# A nanobody against a winged helix-turn-helix protein from Nocardioides

A tryptophan stood at the centre of the site, projecting from a helix that also carried an arginine and a lysine. It belonged to a winged helix-turn-helix domain-containing protein from Nocardioides, of which the sequence below may be just one domain. All structures and effects on binding described here came from computation, not from experiment.

Target sequence: MLAVQDVRLDPETGQVWRGDDEIRLARKELQLLRALMARPGDIVTRGELMSEVWQTSFYTSSKTIDVHLGWLRRKLGDDPRNPTLITTHRGRGLRFETHAAGRGA

Starting nanobody: QVQLVESGGGLVQAGGSLRLSCAASGRTSSINVSGWFRQAPGKERDIVAAIDFVLRKIYYADSVKGRFTISRDNAKNTVYLQMNSLKPEDTAVYYCNALQRRRGSPRYFESWGQGTQVTVSS

Predicted starting complex, target first:
Amino acid sequence: MLAVQDVRLDPETGQVWRGDDEIRLARKELQLLRALMARPGDIVTRGELMSEVWQTSFYTSSKTIDVHLGWLRRKLGDDPRNPTLITTHRGRGLRFETHAAGRGA
Amino acid sequence: QVQLVESGGGLVQAGGSLRLSCAASGRTSSINVSGWFRQAPGKERDIVAAIDFVLRKIYYADSVKGRFTISRDNAKNTVYLQMNSLKPEDTAVYYCNALQRRRGSPRYFESWGQGTQVTVSS
Repeated sequence: MLAVQDVRLDPETGQVWRGDDEIRLARKELQLLRALMARPGDIVTRGELMSEVWQTSFYTSSKTIDVHLGWLRRKLGDDPRNPTLITTHRGRGLRFETHAAGRGA
Repeated sequence: QVQLVESGGGLVQAGGSLRLSCAASGRTSSINVSGWFRQAPGKERDIVAAIDFVLRKIYYADSVKGRFTISRDNAKNTVYLQMNSLKPEDTAVYYCNALQRRRGSPRYFESWGQGTQVTVSS
């Protein structure tokens, strides 16, 4: 069970929750979320995400990631204009944010 | 809730063109993103193109970039996918998708059309 802030993901079943609500994700959205939640607070590079989720090192653009991220953020209720769960770090990658109040030490 | 109806699919020779339409009816004002997905036999359904009306961005899968164009006719609540220079690899059922805000929630949900078959012969 991966748990960061109020998001939980069961890697065996693929079930995802935001708080008490179960969230239905498409397979690529789930794989993207899982890759990010496995390293909470760390920047995961777009190259790592393409390799882990799309099993390819040959790509000319990370727009595939951005499109799936758009669906994922909205399904989680993460405001795409001002995200607080999954943040974009231009030139570096994506990070699933840890929140001090939502994460005990 | 919104209803999405795809049209414009068919059989076409490689190098040809097709234009898919996705007509939306019902509660269309809550649509934030419209997209086209496709599913070839034995494959996962995967994204082809999308318009994000909130962020004002257009996205294309790398495999279709430069060949496909997504657009919207606001007056008709219709989203189009212009498909040029078609390849046999483009053969799939094409689905229209919309992300709408769920009433009383910050979260969104998807609505899907029934799909339209596109077959590209070599």

Numbering ran sequentially along each chain, without an antibody scheme. The nanobody's V33, F37, I47, A50, N97, L99 and E110 surrounded the tryptophan, target W71. Each mutant was made from the best design so far, called the reference, and compared with it.

## CDR3 beside the tryptophan

L99Y was predicted to diminish binding sharply. The leucine in CDR3 had rested against target W71 and R74, whereas the tyrosine mutant could not be placed reliably on the target. A rigid, polar-tipped ring was probably too large for the space.

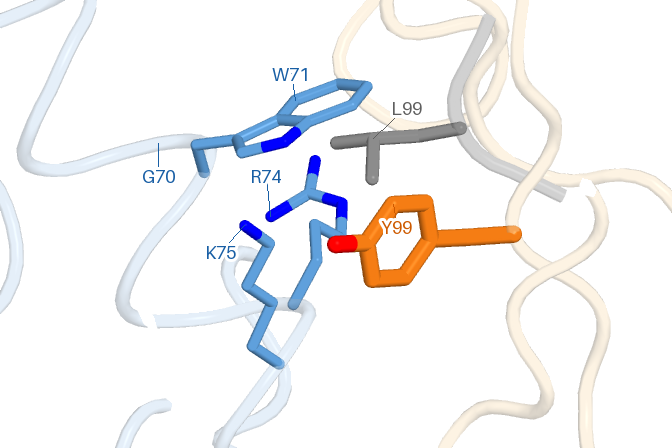
L99Y is shown beside target W71, R74 and K75, with the old side chain gray, the new one orange and target residues blue. Each close-up shows one of several predicted models, with close polar atoms joined by dashes; a bond that most other predictions lack is treated as absent in the text.

E110Q also underperformed in silico by a wide margin. The glutamate had formed a hydrogen bond to target W71 and a salt bridge with K75, despite lying near the like-charged E29. Glutamine kept the shape but removed the charge, and no dependable complex emerged, suggesting that the salt bridge mattered.

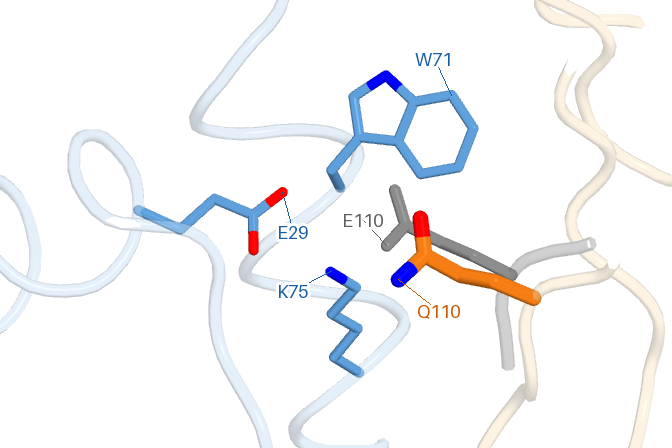
E110Q is shown with target E29, W71 and K75.

E110D was predicted to boost binding greatly and became the reference. Aspartate, one methylene shorter, gave up the contacts with target W71 but kept the K75 salt bridge. In the framework, nanobody E44 gained a hydrogen bond to target Q31, while D46 met K28 and hydrogen-bonded to H68. The shorter acid may have let the nanobody settle more comfortably.

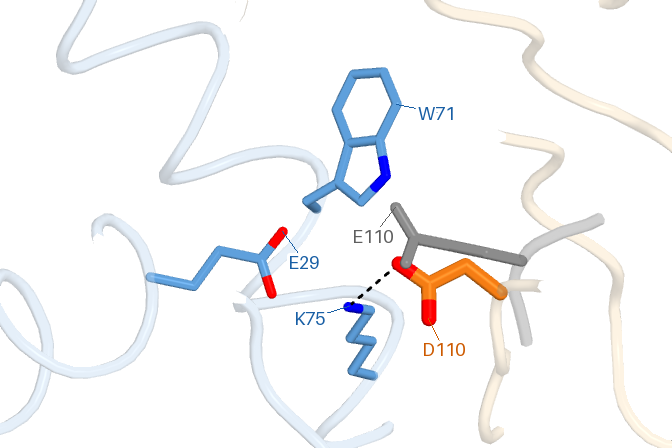
E110D is shown with target E29, W71 and K75.

## The rim of the site and the target helix

R107G was predicted to be very harmful. This CDR3 arginine had lain against target D21, L76 and G77, forming a salt bridge with D21. Glycine only grazed R74, K75 and G77. Nanobody R102 took over the bridge to D21, so the likelier costs were the uncovered surface and a more flexible loop.

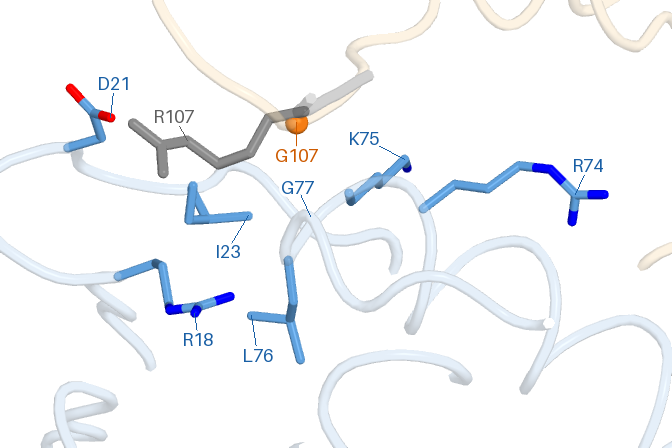
R107G is shown with target R18, D21, I23, L76 and G77.

The double mutant L99M/P106Y underperformed badly in silico. Methionine still touched target W71 and R74 but lost the leucine's contact with K75. Tyrosine, like the proline before it, merely brushed R74 and G77. Framework contacts also lapsed, including that of nanobody I47 with W71. Either mutation could have been responsible.

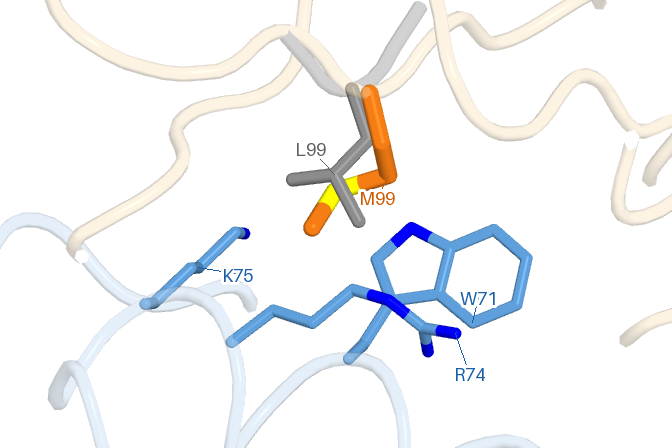
L99M is shown with target W71, R74 and K75.

In CDR2, Y59Q was predicted to diminish binding. The tyrosine had covered target K63, T64 and V67, while glutamine reached only V67. Nanobody L55 and N97 gained contacts, but I47 left W71. A flexible amide probably made a poorer cover for this helix than a flat ring.

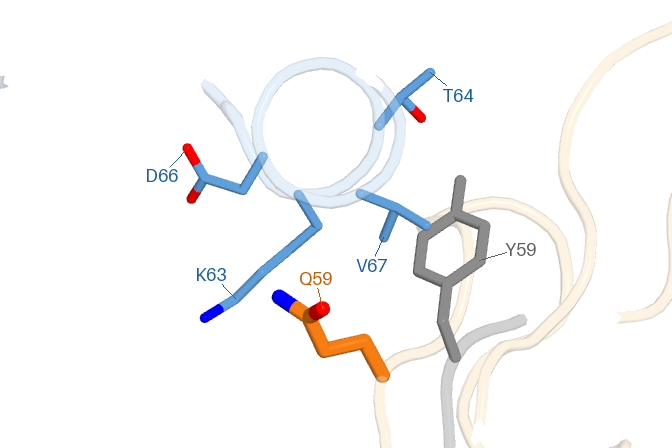
Y59Q is shown with target K63, T64, D66 and V67.

## The tip of CDR3 and its neighbors

Y108I was predicted to be severely harmful. The tyrosine had leaned on target R74, and their backbones had shared a hydrogen bond. With isoleucine, no trustworthy binding mode was found. Its β-branched side chain may have disturbed the backbone pairing, and it offered no ring to the arginine.

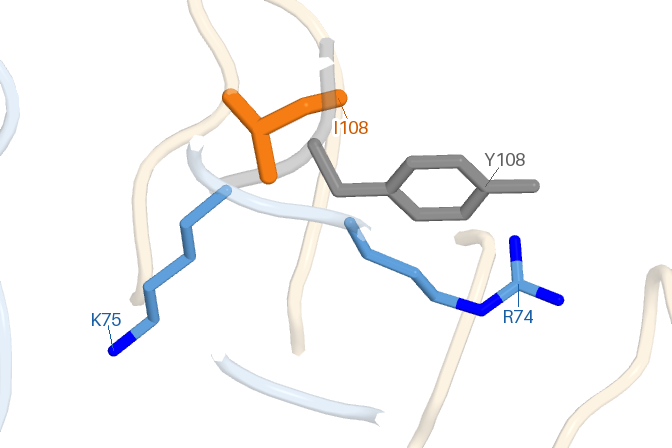
Y108I is shown with target R74 and K75.

Together, R107L and Y108H outperformed the reference in silico, and both were carried forward. Leucine surrendered the salt bridge with target D21 but nestled among R18, D21, I23 and L76, a partly nonpolar patch suited to an aliphatic group. Histidine preserved the contact and backbone pairing with R74 and added a hydrogen bond to that residue's backbone. Nanobody R102 also bonded to the backbone of target E22. This mutant alone could not apportion the credit.

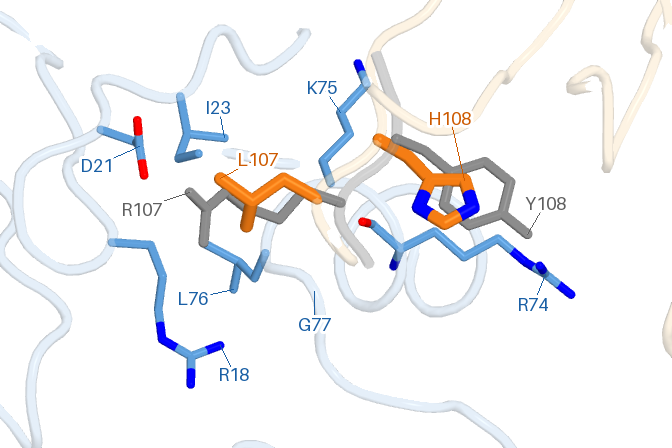
R107L and Y108H are shown with target R18, D21, I23, R74, K75 and L76.

Restoring the longer acid with D110E was predicted to weaken binding greatly. Both acids formed the salt bridge with target K75 near E29, so local contacts did not explain the gap. Farther away, nanobody E44 lost its bridge to K28 and R102 its bond to E22, hinting that the extra length shifted the fit.

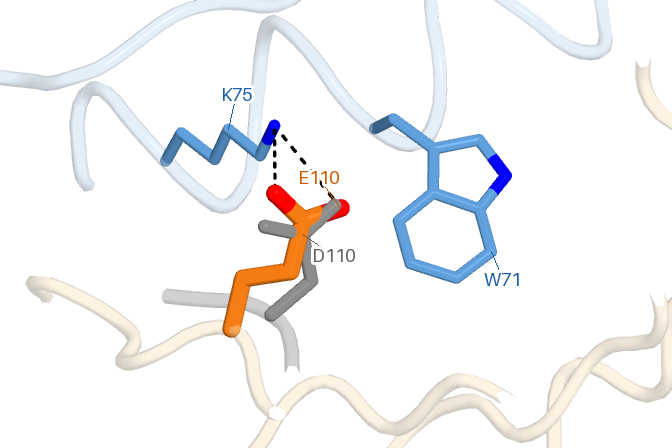
D110E is shown with target W71 and K75.

## The CDR2 edge

Y59F was predicted to be harmless but brought no gain, and tyrosine stayed. In this reference, tyrosine touched target K63, T64 and V67 and hydrogen-bonded to T64, whereas phenylalanine met only V67. Since glutamine had kept that same contact yet fared worse, the ring itself seemed to matter more than the hydroxyl.

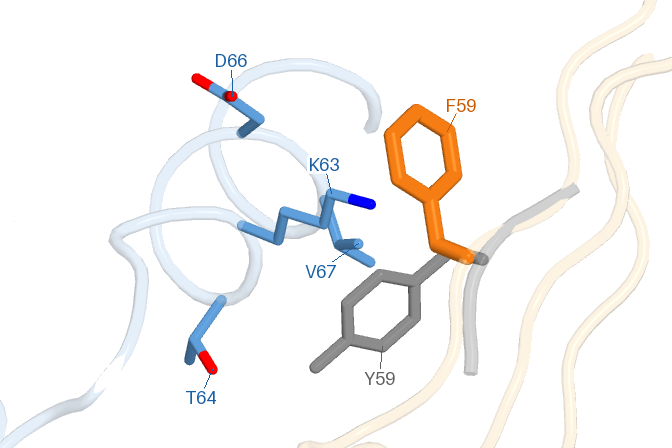
Y59F is shown with target K63, T64, D66 and V67.

## The flanks of CDR3

F109D was predicted to be helpful and joined the reference. Neither residue made a persistent contact with the target, so contacts left the gain unexplained. An added negative charge near a basic site, or a change in the loop's preferred shape, might have contributed.

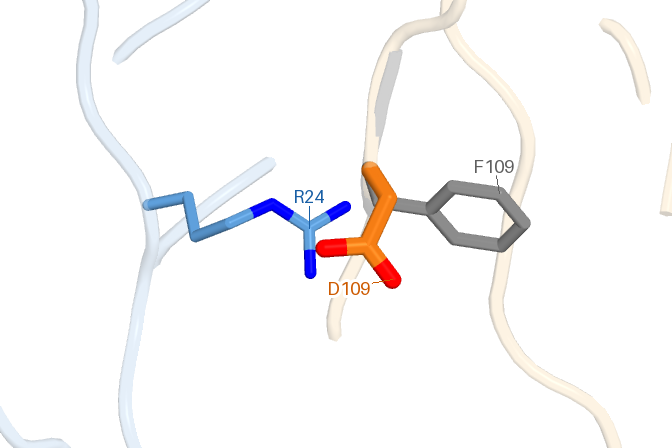
F109D is shown with target R24.

A large loss of binding was predicted for L99N combined with D110R. The nanobody's leucine had touched target W71, R74 and K75, and its aspartate had met W71 and paired with K75. The mutant yielded no credible complex. It placed a polar amide in a nonpolar seat and a positive charge beside a lysine, either of which could have sufficed.

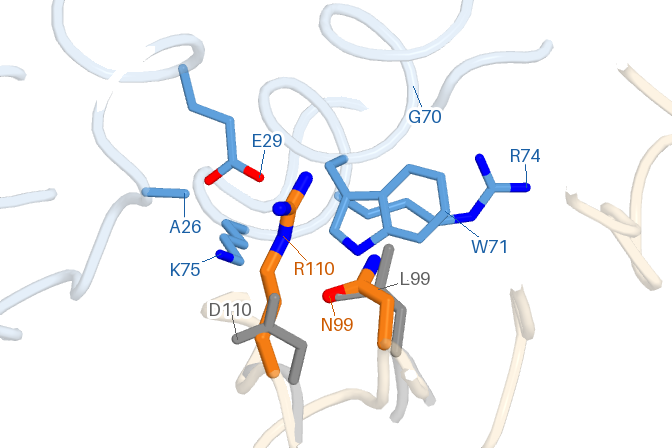
L99N and D110R are laid onto the earlier design's pose, with target E29, W71, R74 and K75.

R102Y with D110E fell far below the reference in silico. Tyrosine lost the arginine's hydrogen bond to the backbone of target E22 and found no lasting partner. Glutamate kept the K75 bridge and hydrogen-bonded to W71, while nanobody L107 lost touch with R18. Because D110E had already been costly alone, the effect of R102Y remained unknown.

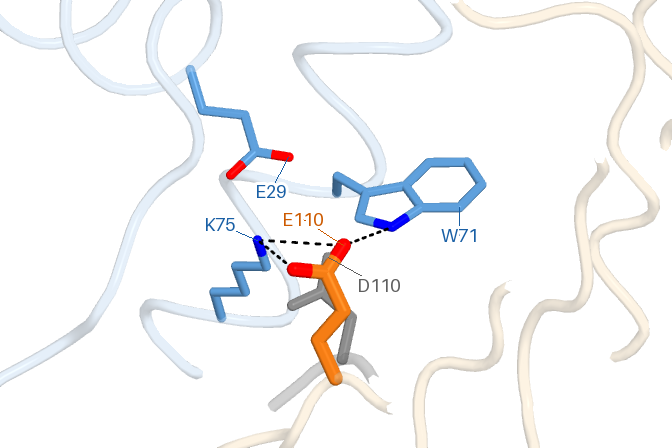
D110E is shown with target E29, W71 and K75.

## The surroundings of W71 and R74

G35L, in CDR1, was predicted to diminish binding drastically. Glycine had only just reached target W71, and the leucine mutant could not be positioned with confidence. The absence of a side chain had probably left room for the indole ring, space that leucine would have filled.

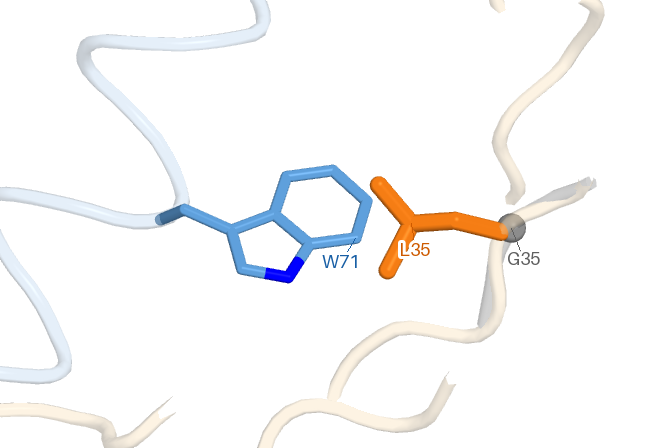
G35L is laid onto the earlier design's pose, with target W71.

The reversion H108Y underperformed in silico. Tyrosine retained the contact and backbone pairing with target R74 but lacked histidine's additional hydrogen bond, and nanobody D110 lost contact with W71. This isolated a benefit of histidine, plausibly from that extra bond, although R107L was never tested alone.

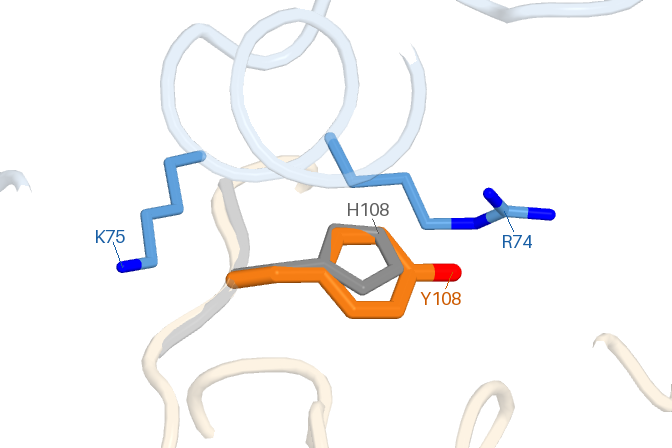
H108Y is shown with target R74 and K75.

V33I left predicted binding essentially unchanged, and valine was retained. Both CDR1 side chains touched target W71 and R74, and isoleucine also reached G70. The position apparently had room for another carbon but gained little from it.

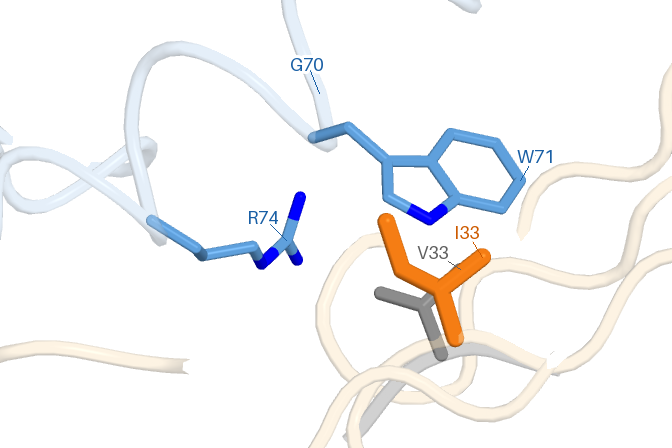
V33I is shown with target G70, W71 and R74.

## The interface as a whole

The best design carried R107L, Y108H, F109D and E110D. It far outperformed the starting nanobody in silico, and its interface was predicted with confidence.

Final nanobody: QVQLVESGGGLVQAGGSLRLSCAASGRTSSINVSGWFRQAPGKERDIVAAIDFVLRKIYYADSVKGRFTISRDNAKNTVYLQMNSLKPEDTAVYYCNALQRRRGSPLHDDSWGQGTQVTVSS

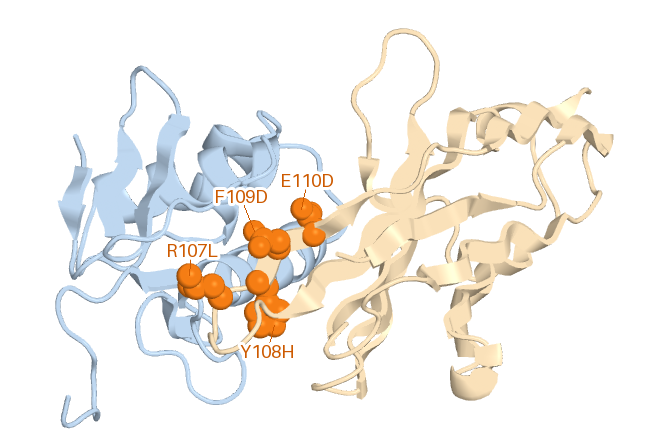
The final complex is shown with the target pale blue, the nanobody pale orange and the side chains differing from the start as orange spheres.

The predictions favored a close, largely nonpolar cradle for target W71, with leucine at nanobody position 99, valine or isoleucine at 33, and glycine leaving space at 35. Target K75 was best served by a short acid at 110, and R74 by a histidine at 108 that bonded to its backbone. Position 107 appeared to need a substantial side chain, with leucine suiting the patch around target I23 and L76. An aromatic ring at 59 was preferred over target V67, and aspartate was favored at 109 without a direct contact.

The changes to avoid, by the same predictions, were added bulk at 35 or 99, a longer or uncharged side chain at 110, glycine at 107, isoleucine at 108 and glutamine at 59.